The target is a bacterial JAB domain-containing protein.

Target sequence: MRETAVVIGSDGQVLYWHAPLKRTMVAIPDTRALWDVLWQHREQLLGVAHTHPGIPAPSQEDLTTFAACEAGLGRRLKWWILTADRARCFAWKGPEKLTYIGTKAHFATWMAELRHRSASLGEQND

Starting nanobody, numbered sequentially along its chain: QVQLQESGGGLVQAGGSLRLSCAASGSLRGIDYLGWYRQAPGKEREQVAGILFGIFPFYADSVKGRFTISRDNDTVYLQMNSLKPEDTAVYYCAAFRVSTSLGFRRKWYWGQGTQVTVSS

This is the structural model for those sequences.
């Protein structure tokens, strides 16, 4: 499984597929490219989703990324973490605490595509 | 507990340069972000520059190409060249930490600010 991310607009549309080539990590790789897209679309962002191989919870690197991006953007985002069979959404509530805010019952079409892009069997052809 | 102290502000003519410093006292263990913000009279505080992910600088569009952020151990610098009157503001150093072991909490630390005034 390769870590893969998607940037989601305020209307629920996909703005950018962030699929770094030939890397596997527990954090979002190539964050310069991700940041440039976030900055470009900063008035229309809903959030970012990315994949984990095991547990749908933020790593320390994820927390740093989430917080740094929001600090630089001056905006709150929703942060989804997907595994093969689960999805969790997190958001900062107030200035201090990142809180789980989502349920598995809410699936968008980008969730299935994100999982497909992250899976090693499907990523070579798309 | 981290305390941040800015220095290097002052009065400078347009086109001039200043170098701001932000010294941290206390432990920087666990600090996940260091950056510079500014607030001009009647405006909201805005991001000027930061170091993302500990390794790459980014800049607000209004200062890109003129300002350079850098870090040496526990001190963060902002080199400001080709200063313009619109750069006049109080400049703040800021940091935060966040940890999975602390329930995903984010704690911000702010300096008291240093005044930069650019005359025409």
């Amino acid at each position: 499984m390769r870590e893969t991310a998607v940037v989601i607009g305020s209307d629920g549309q996909v703005l950018y597929w962030h699929a770094p080539l030939k890397r596997t990590m527990v954090a979002i790789p190539d964050t310069r490219a991700l940041w440039d897209v976030l900055w470009q679309h900063r008035e229309q962002l809903l959030g970012v989703a990315h994949t984990h191989p095991g547990i749908p919870a933020p790593s320390q690197e994820d927390l740093t990324t989430f917080a740094a991006c929001e600090a630089g953007l001056g905006r709150r985002l929703k942060w989804w973490i997907l595994t093969a069979d689960r999805a969790r959404c997190f958001a900062w509530k107030g200035p201090e605490k990142l809180t789980y805010i989502g349920t598995k019952a809410h699936f968008a079409t980008w969730m299935a595509e994100l999982r497909h892009r992250s899976a090693s069997l499907g990523e070579q052809n798309d | 507990q981290v305390q941040l102290q800015e220095s290097g502000g002052g009065l400078v003519q347009a086109g001039g340069s200043l170098r701001l410093s932000c010294a941290a006292s206390g432990s920087l263990r666990g600090i996940d972000y260091l950056g510079w913000y500014r607030q001009a009279p009647g405006k909201e505080r805005e991001q000027v520059a930061g170091i993302l992910f500990g390794i790459f600088p980014f800049y607000a569009d209004s200062v890109k190409g003129r300002f350079t952020i850098s870090r040496d151990n526990d001190t963060v610098y902002l080199q400001m060249n080709s200063l313009k009157p619109e750069d006049t503001a109080v400049y703040y150093c800021a940091a935060f930490r966040v940890s999975t072991s602390l329930g995903f909490r984010r704690k911000w630390y702010w300096g008291q600010g240093t005044q930069v005034t650019v005359s025409s």

All structures and binding effects described here are computed predictions, and none has been measured.

What happens when the nanobody takes alanine in place of Asp32 (CDR1) and asparagine in place of both Phe53 (CDR2) and Arg105 (CDR3)? Asp32 hydrogen-bonds to the target's Thr64, Phe53 rests against target Thr31 and Thr65, and Arg105 lies near the like-charged target Lys97. The variant is a poorer predicted binder than the starting design, and it cannot be placed reliably on the target. Losing a hydrogen bond and an aromatic contact may outweigh any relief from repulsion, though the three effects cannot be separated.

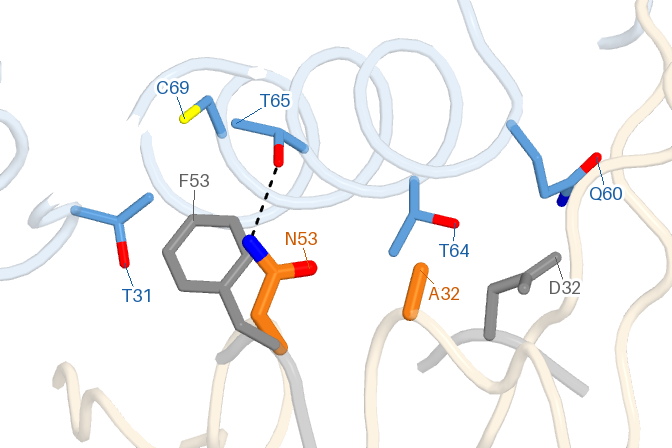
Asparagine in place of Phe53 and alanine in place of Asp32 near target Thr31, Thr64 and Thr65, with old side chains gray, new ones orange and target residues blue. Each close-up shows one of several predicted models, with close polar atoms joined by dashes; the discussion ignores those that don't recur across predictions.

How does glutamate fare in place of Leu52, a CDR2 residue lying against the target's Trp35 and Ala68? This replacement is expected to hurt. No dependable binding arrangement emerges, probably because a charged group gives up water here and gets only nonpolar neighbours in return.

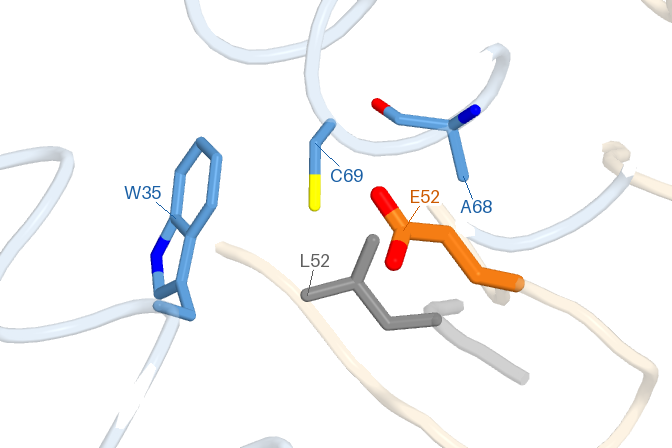
Glutamate in place of Leu52, overlaid on the earlier pose beside target Trp35, Ala68 and Cys69.

What about leucine in place of Phe53, the nanobody's contact with target Thr31 and Thr65? Predicted binding is about the same, so the starting design remains the running best. Leucine keeps the contact with Thr31 and meets target Thr64 and Ala68, which suggests that a nonpolar side chain can serve here without a ring.

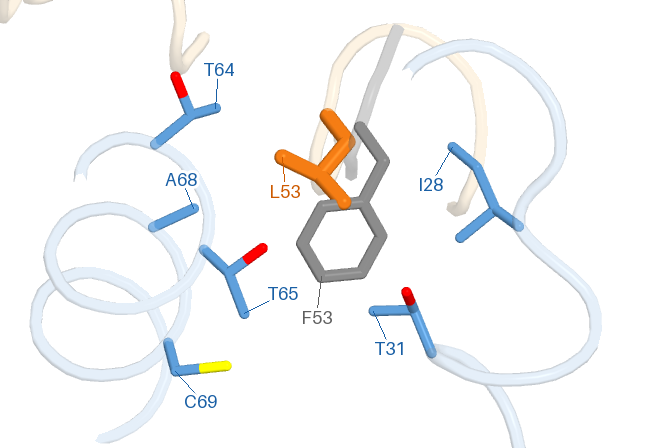
Leucine in place of Phe53 among target Thr31, Thr64, Thr65 and Ala68.

What does glutamine do in place of Arg106 in CDR3? The arginine lies against the target's Trp92 and hydrogen-bonds to the backbone of target Pro95 and Glu96, but it also sits near positively charged target Arg76. The result is a predicted loss, with the nanobody's position left uncertain. Glutamine removes the like charge, but it may replace too little of what the longer side chain provides.

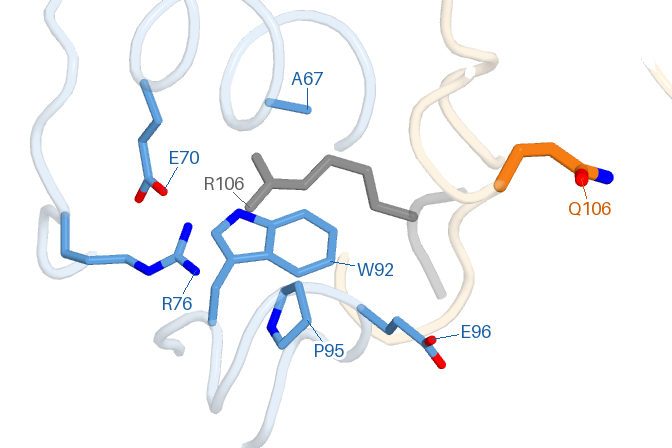
Glutamine in place of Arg106, overlaid on the earlier pose near target Arg76, Trp92, Pro95 and Glu96.

Back in CDR2, what follows from leucine in place of Phe56, whose ring touches the target's Thr31 and Arg32? This variant is a better predicted binder and becomes the running best. Leucine contacts target Arg32 and Trp35, although the nanobody's Trp108 leaves target Ala71. A branched aliphatic side chain may fit beside Trp35 more easily than a rigid ring.

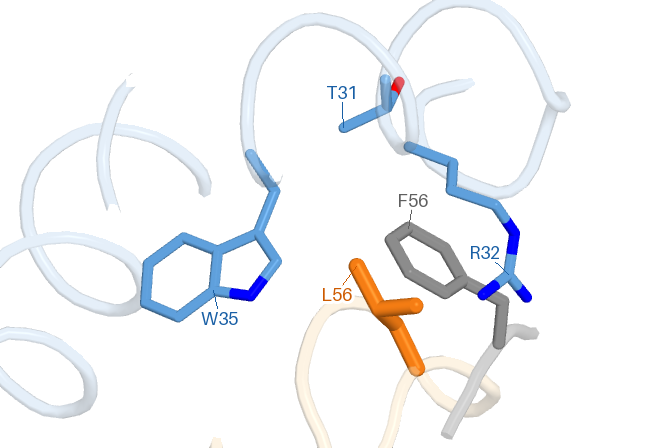
Leucine in place of Phe56 beside target Thr31, Arg32 and Trp35.

How does CDR3 respond to threonine in place of Val98, alanine in place of Gly103 and proline in place of Phe104? Val98 touches the target's Leu63 and Trp92, with a backbone hydrogen bond to target Gln60, while Gly103 only grazes target Lys97. Phe104 contacts target Pro58, Leu63 and Leu98, and pairs backbones with Leu98. The combination is a large predicted loss and yields no trustworthy pose. Proline cannot donate a backbone hydrogen bond, alanine restricts the loop and threonine adds polarity, so any of them could contribute.

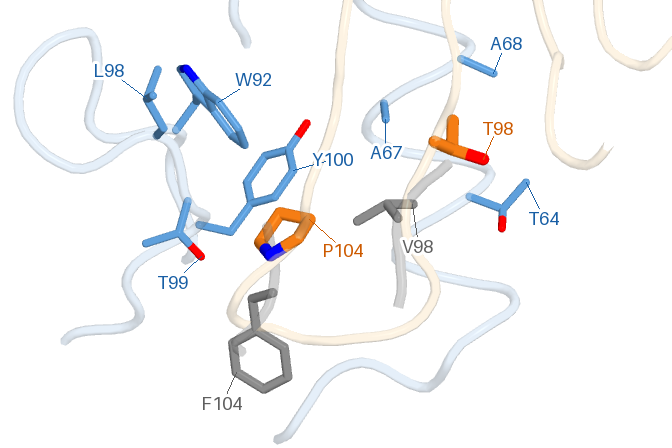
Proline in place of Phe104 and threonine in place of Val98 near target Thr64, Ala67, Trp92 and Leu98.

What if the nanobody has phenylalanine in place of Leu52, glycine in place of Tyr59 and tyrosine in place of Arg105? Leu52 sits against target Trp35 and Ala68, Tyr59 in CDR2 brushes target Trp39, and Arg105 is near target Lys97. These replacements are expected to hurt greatly, and the model finds no convincing complex. Crowding at position 52 or a looser backbone at 59 is plausible, but neither is tested alone.

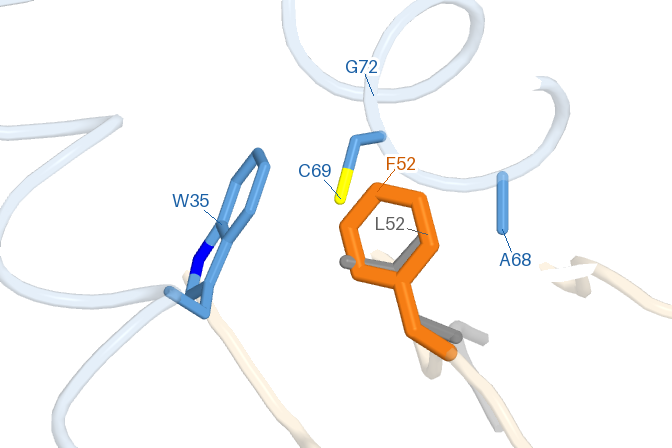
Phenylalanine in place of Leu52 near target Trp35, Ala68, Cys69 and Gly72.

What is the effect of histidine in place of Phe58, the CDR2 ring that lies on the target's Trp35 and Gly72? It is a predicted gain, and histidine joins Leu56 in the running best. The smaller, more polar ring touches the same target residues, so the contacts do not explain the difference.

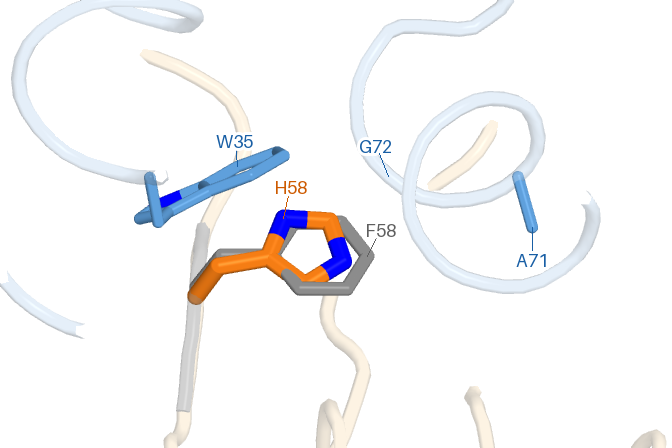
Histidine in place of Phe58 beside target Trp35, Ala71 and Gly72.

With Leu56 and His58 in the nanobody, how does glutamine in place of Arg106 turn out? The arginine still contacts target Trp92, Pro95 and Glu96, close to target Arg76. The variant is a poorer predicted binder than the running best. Glutamine hydrogen-bonds to Arg76 and touches target Ala67 and Trp92, and the nanobody's Trp108 returns to target Ala71. However, the bonds to Pro95 and Glu96 disappear, as does the one from nanobody Val98 to target Gln60, and these may be worth more than the new contacts.

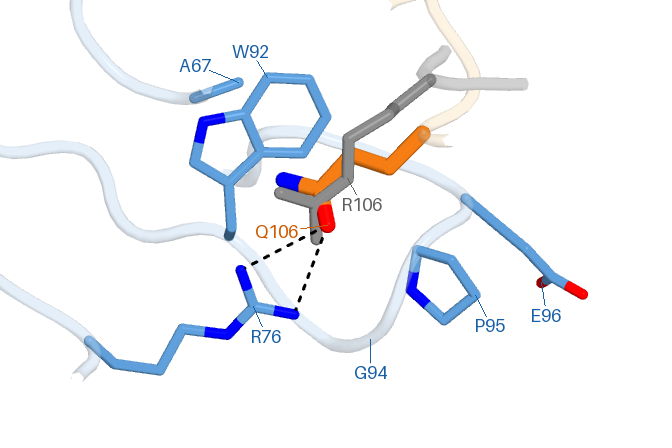
Glutamine in place of Arg106 among target Ala67, Arg76, Trp92, Pro95 and Glu96.

What comes of valine in place of Phe104, the CDR3 residue that touches target Pro58, Leu63 and Leu98 and bonds to the Leu98 backbone? This is a much better predicted binder and the new running best. Valine nestles against target Leu63, Trp92 and Tyr100, and the whole nanobody shifts. Its Tyr33 reaches target Gly72, and its framework Gln47 gains contact with target Trp39 and a hydrogen bond to the Gly72 backbone. Meanwhile, nanobody Asp32 loosens from target Thr64 and Phe53 leaves target Thr31. The compact side chain probably allows a better overall seating.

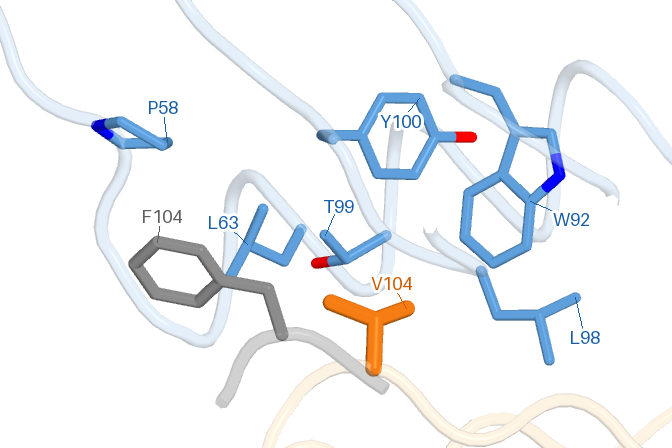
Valine in place of Phe104 among target Pro58, Leu63, Trp92, Leu98 and Tyr100.

How does arginine do in place of Ile55, a CDR2 residue whose backbone hydrogen-bonds to the target's Arg32? A large predicted loss follows. The new arginine bonds to target Thr31 instead, and in CDR3, Arg106 forms a salt bridge with target Glu70 while Val104 loses target Tyr100. A positive charge so near the target's Arg32 may unsettle the fit.

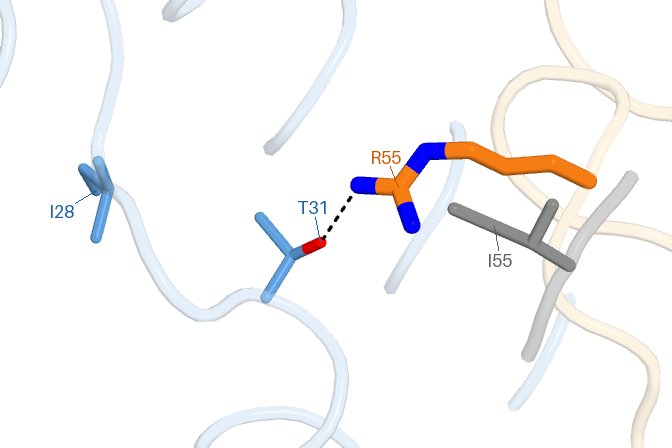
Arginine in place of Ile55 near target Ile28 and Thr31.

What happens with glycine in place of Leu56, serine in place of Tyr59 and tyrosine in place of Arg106? In the running best, Leu56 covers target Thr31, Arg32 and Trp35, Tyr59 makes a backbone hydrogen bond to target Trp39, and Arg106 touches target Ala67 and Trp92 near Arg76. The variant is a far poorer predicted binder. The new tyrosine contacts target Arg76, Trp92 and Pro95, but glycine and serine hardly reach the target. Nanobody Ile55 takes over Leu56's partners while Phe53 loses target Thr65 and Ala68, so a rearranged CDR2 may be the cause.

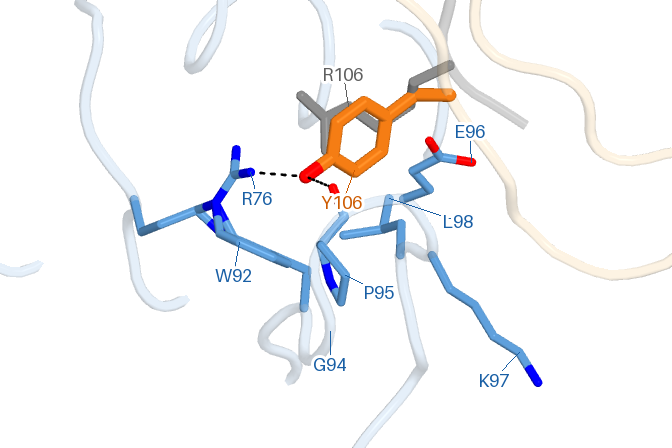
Tyrosine in place of Arg106 near target Arg76, Trp92 and Pro95.

What about tryptophan in place of Phe96, the CDR3 ring spread over the target's Ala67, Ala68 and Ala71? It is expected to hurt severely, and no reliable pose is found. Alanines let a ring approach the helix closely, and the larger indole probably does not fit the same space.

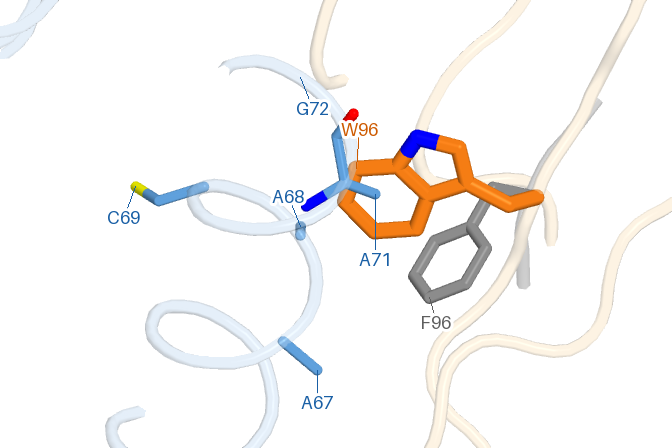
Tryptophan in place of Phe96, overlaid on the earlier pose beside target Ala67, Ala68 and Ala71.

How does the nanobody fare with asparagine in place of Asp32, glycine in place of Leu56 and glutamine in place of Arg106? Asp32 now only skims target Thr64 and Ala68, Leu56 lies on target Thr31, Arg32 and Trp35, and Arg106 meets target Ala67 and Trp92. The predicted loss is large. Asparagine bonds to the Thr64 backbone and glutamine to target Arg76 and Tyr100, yet glycine barely reaches Arg32. Nanobody Phe53 again loses target Thr65 and Ala68, and Gln47 leaves target Trp39. The new hydrogen bonds seem unable to repay the lost packing, though no single replacement can be blamed.

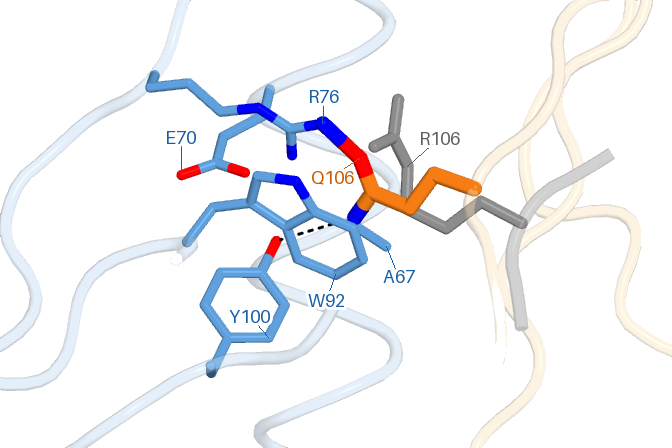
Glutamine in place of Arg106 among target Ala67, Arg76, Trp92 and Tyr100.

In the shifted pose, what does phenylalanine do in place of Leu56, the nanobody's contact with target Thr31, Arg32 and Trp35? Restoring the original residue gives a much poorer predicted binder. The ring keeps Thr31 and Arg32 but misses Trp35. Nanobody Ile55 and Tyr59 lose their backbone hydrogen bonds and Gln47 leaves target Trp39, although Arg106 pairs with target Glu70. This supports the idea that leucine lets CDR2 sit more snugly.

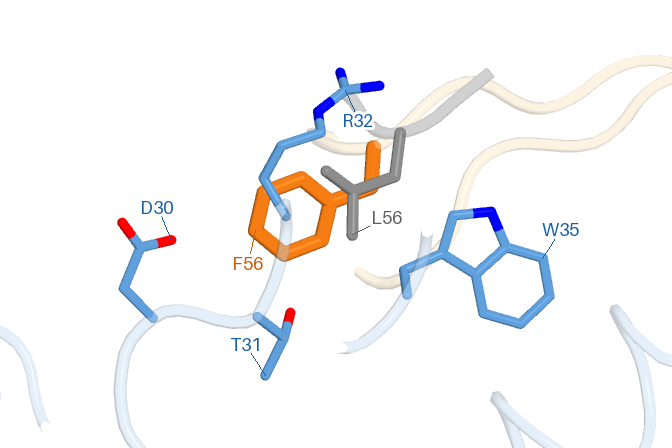
Phenylalanine in place of Leu56 near target Thr31, Arg32 and Trp35.

What results from asparagine in place of Asp32, phenylalanine in place of Tyr33 and leucine in place of Arg106? Asp32 lightly touches target Thr64 and Ala68, its CDR1 neighbour Tyr33 lies on target Gly72, and Arg106 contacts target Ala67 and Trp92 near Arg76. Together they are expected to help, and all three enter the running best. Asparagine stays at the margin, phenylalanine covers target Ala71 as well as Gly72, and leucine keeps Trp92 without the like charge. Nanobody His58 also gains a hydrogen bond to target Trp35. Better nonpolar matching is a likely reason, but this variant cannot divide the credit.

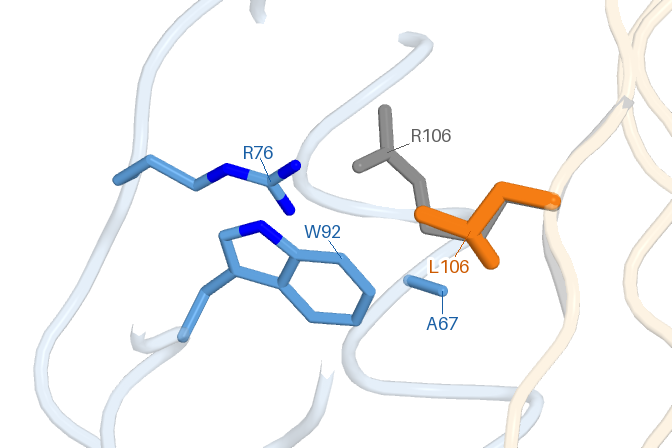
Leucine in place of Arg106 near target Ala67, Arg76 and Trp92.

What difference does a hydroxyl make, with tyrosine in place of Phe33, the nanobody ring on target Ala71 and Gly72? It brings a large predicted loss. Tyrosine holds no steady contact with the target. Despite new contacts from nanobody Pro57 and Val98, His58 loses its bond to target Trp35, Gln47 leaves target Trp39, and Phe96 leaves target Ala67. Since only one residue differs, Phe33 matters in this design, probably because the tight nonpolar site accommodates a hydroxyl poorly.

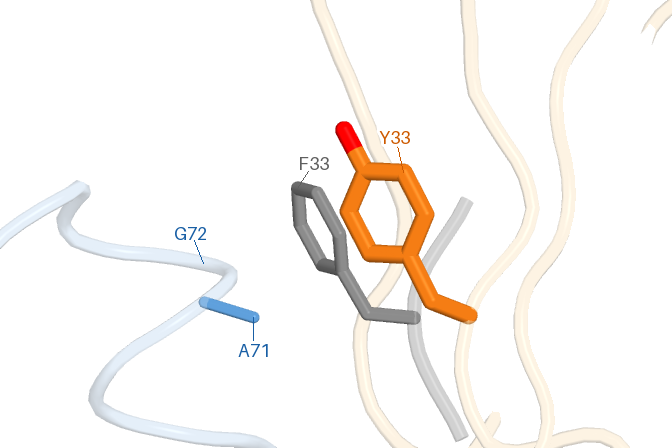
Tyrosine in place of Phe33 beside target Ala71 and Gly72.

And how does tyrosine do in place of Leu56, against the target's Thr31, Arg32 and Trp35? The variant is a poorer predicted binder. Tyrosine keeps these partners and adds a hydrogen bond to the backbone of target Asp30. Other contacts shift, however, with nanobody Phe33 leaving target Ala71 and Gly72, and Phe96 trading target Ala67 for Gly72. The larger side chain may win local contacts at the expense of the wider fit.

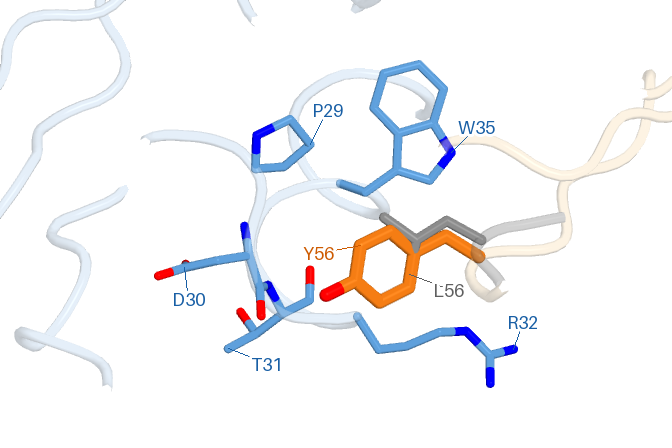
Tyrosine in place of Leu56 near target Asp30, Thr31, Arg32 and Trp35.

The best design overall carries Asn32, Phe33, Leu56, His58, Val104 and Leu106. It is a far better predicted binder than the starting nanobody, and its interface is modelled with confidence.

Final sequence: QVQLQESGGGLVQAGGSLRLSCAASGSLRGINFLGWYRQAPGKEREQVAGILFGILPHYADSVKGRFTISRDNDTVYLQMNSLKPEDTAVYYCAAFRVSTSLGVRLKWYWGQGTQVTVSS

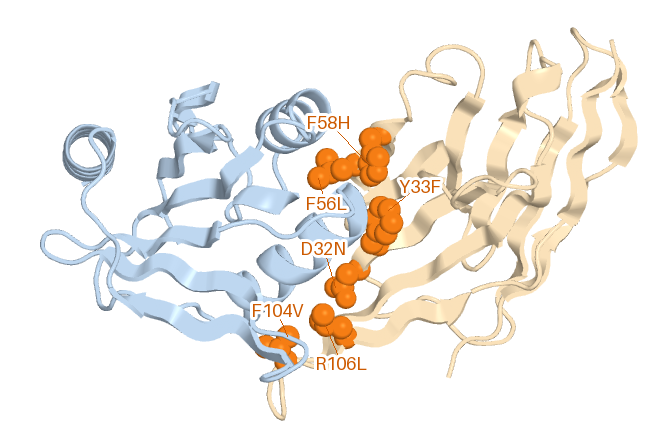
The whole final complex, with the target pale blue, the nanobody pale orange and side chains that differ from the start shown as orange spheres.

The predictions favor closely fitted, mostly nonpolar side chains on three parts of this target. The helix bearing Ala67, Ala68, Ala71 and Gly72 takes phenylalanine at nanobody positions 33 and 96, with Trp108 alongside and phenylalanine or leucine at 53. Around target Trp35, the favored nanobody residues are leucine at 52 and 56 and histidine at 58. The patch at target Leu63 and Trp92 suits a compact valine at nanobody position 104, with Leu106 accepted beside it. Polar contacts complete the modelled interface: nanobody Gln47 bonds to the backbone of target Gly72, Asp61 pairs with target Arg42, and the backbones of Ile55, Tyr59 and Thr100 bond to target Arg32, Trp39 and Gln60, respectively.

The predictions disfavor glutamate at nanobody position 52, arginine at 55, aromatic rings at 56, tyrosine at 33, tryptophan at 96 and glutamine at 106. Glycine at 56 and proline at 104 are suspect too, though they appear only in combinations. Across these variants, an added hydrogen bond or salt bridge tends not to improve predicted binding when it comes with disturbed contacts elsewhere.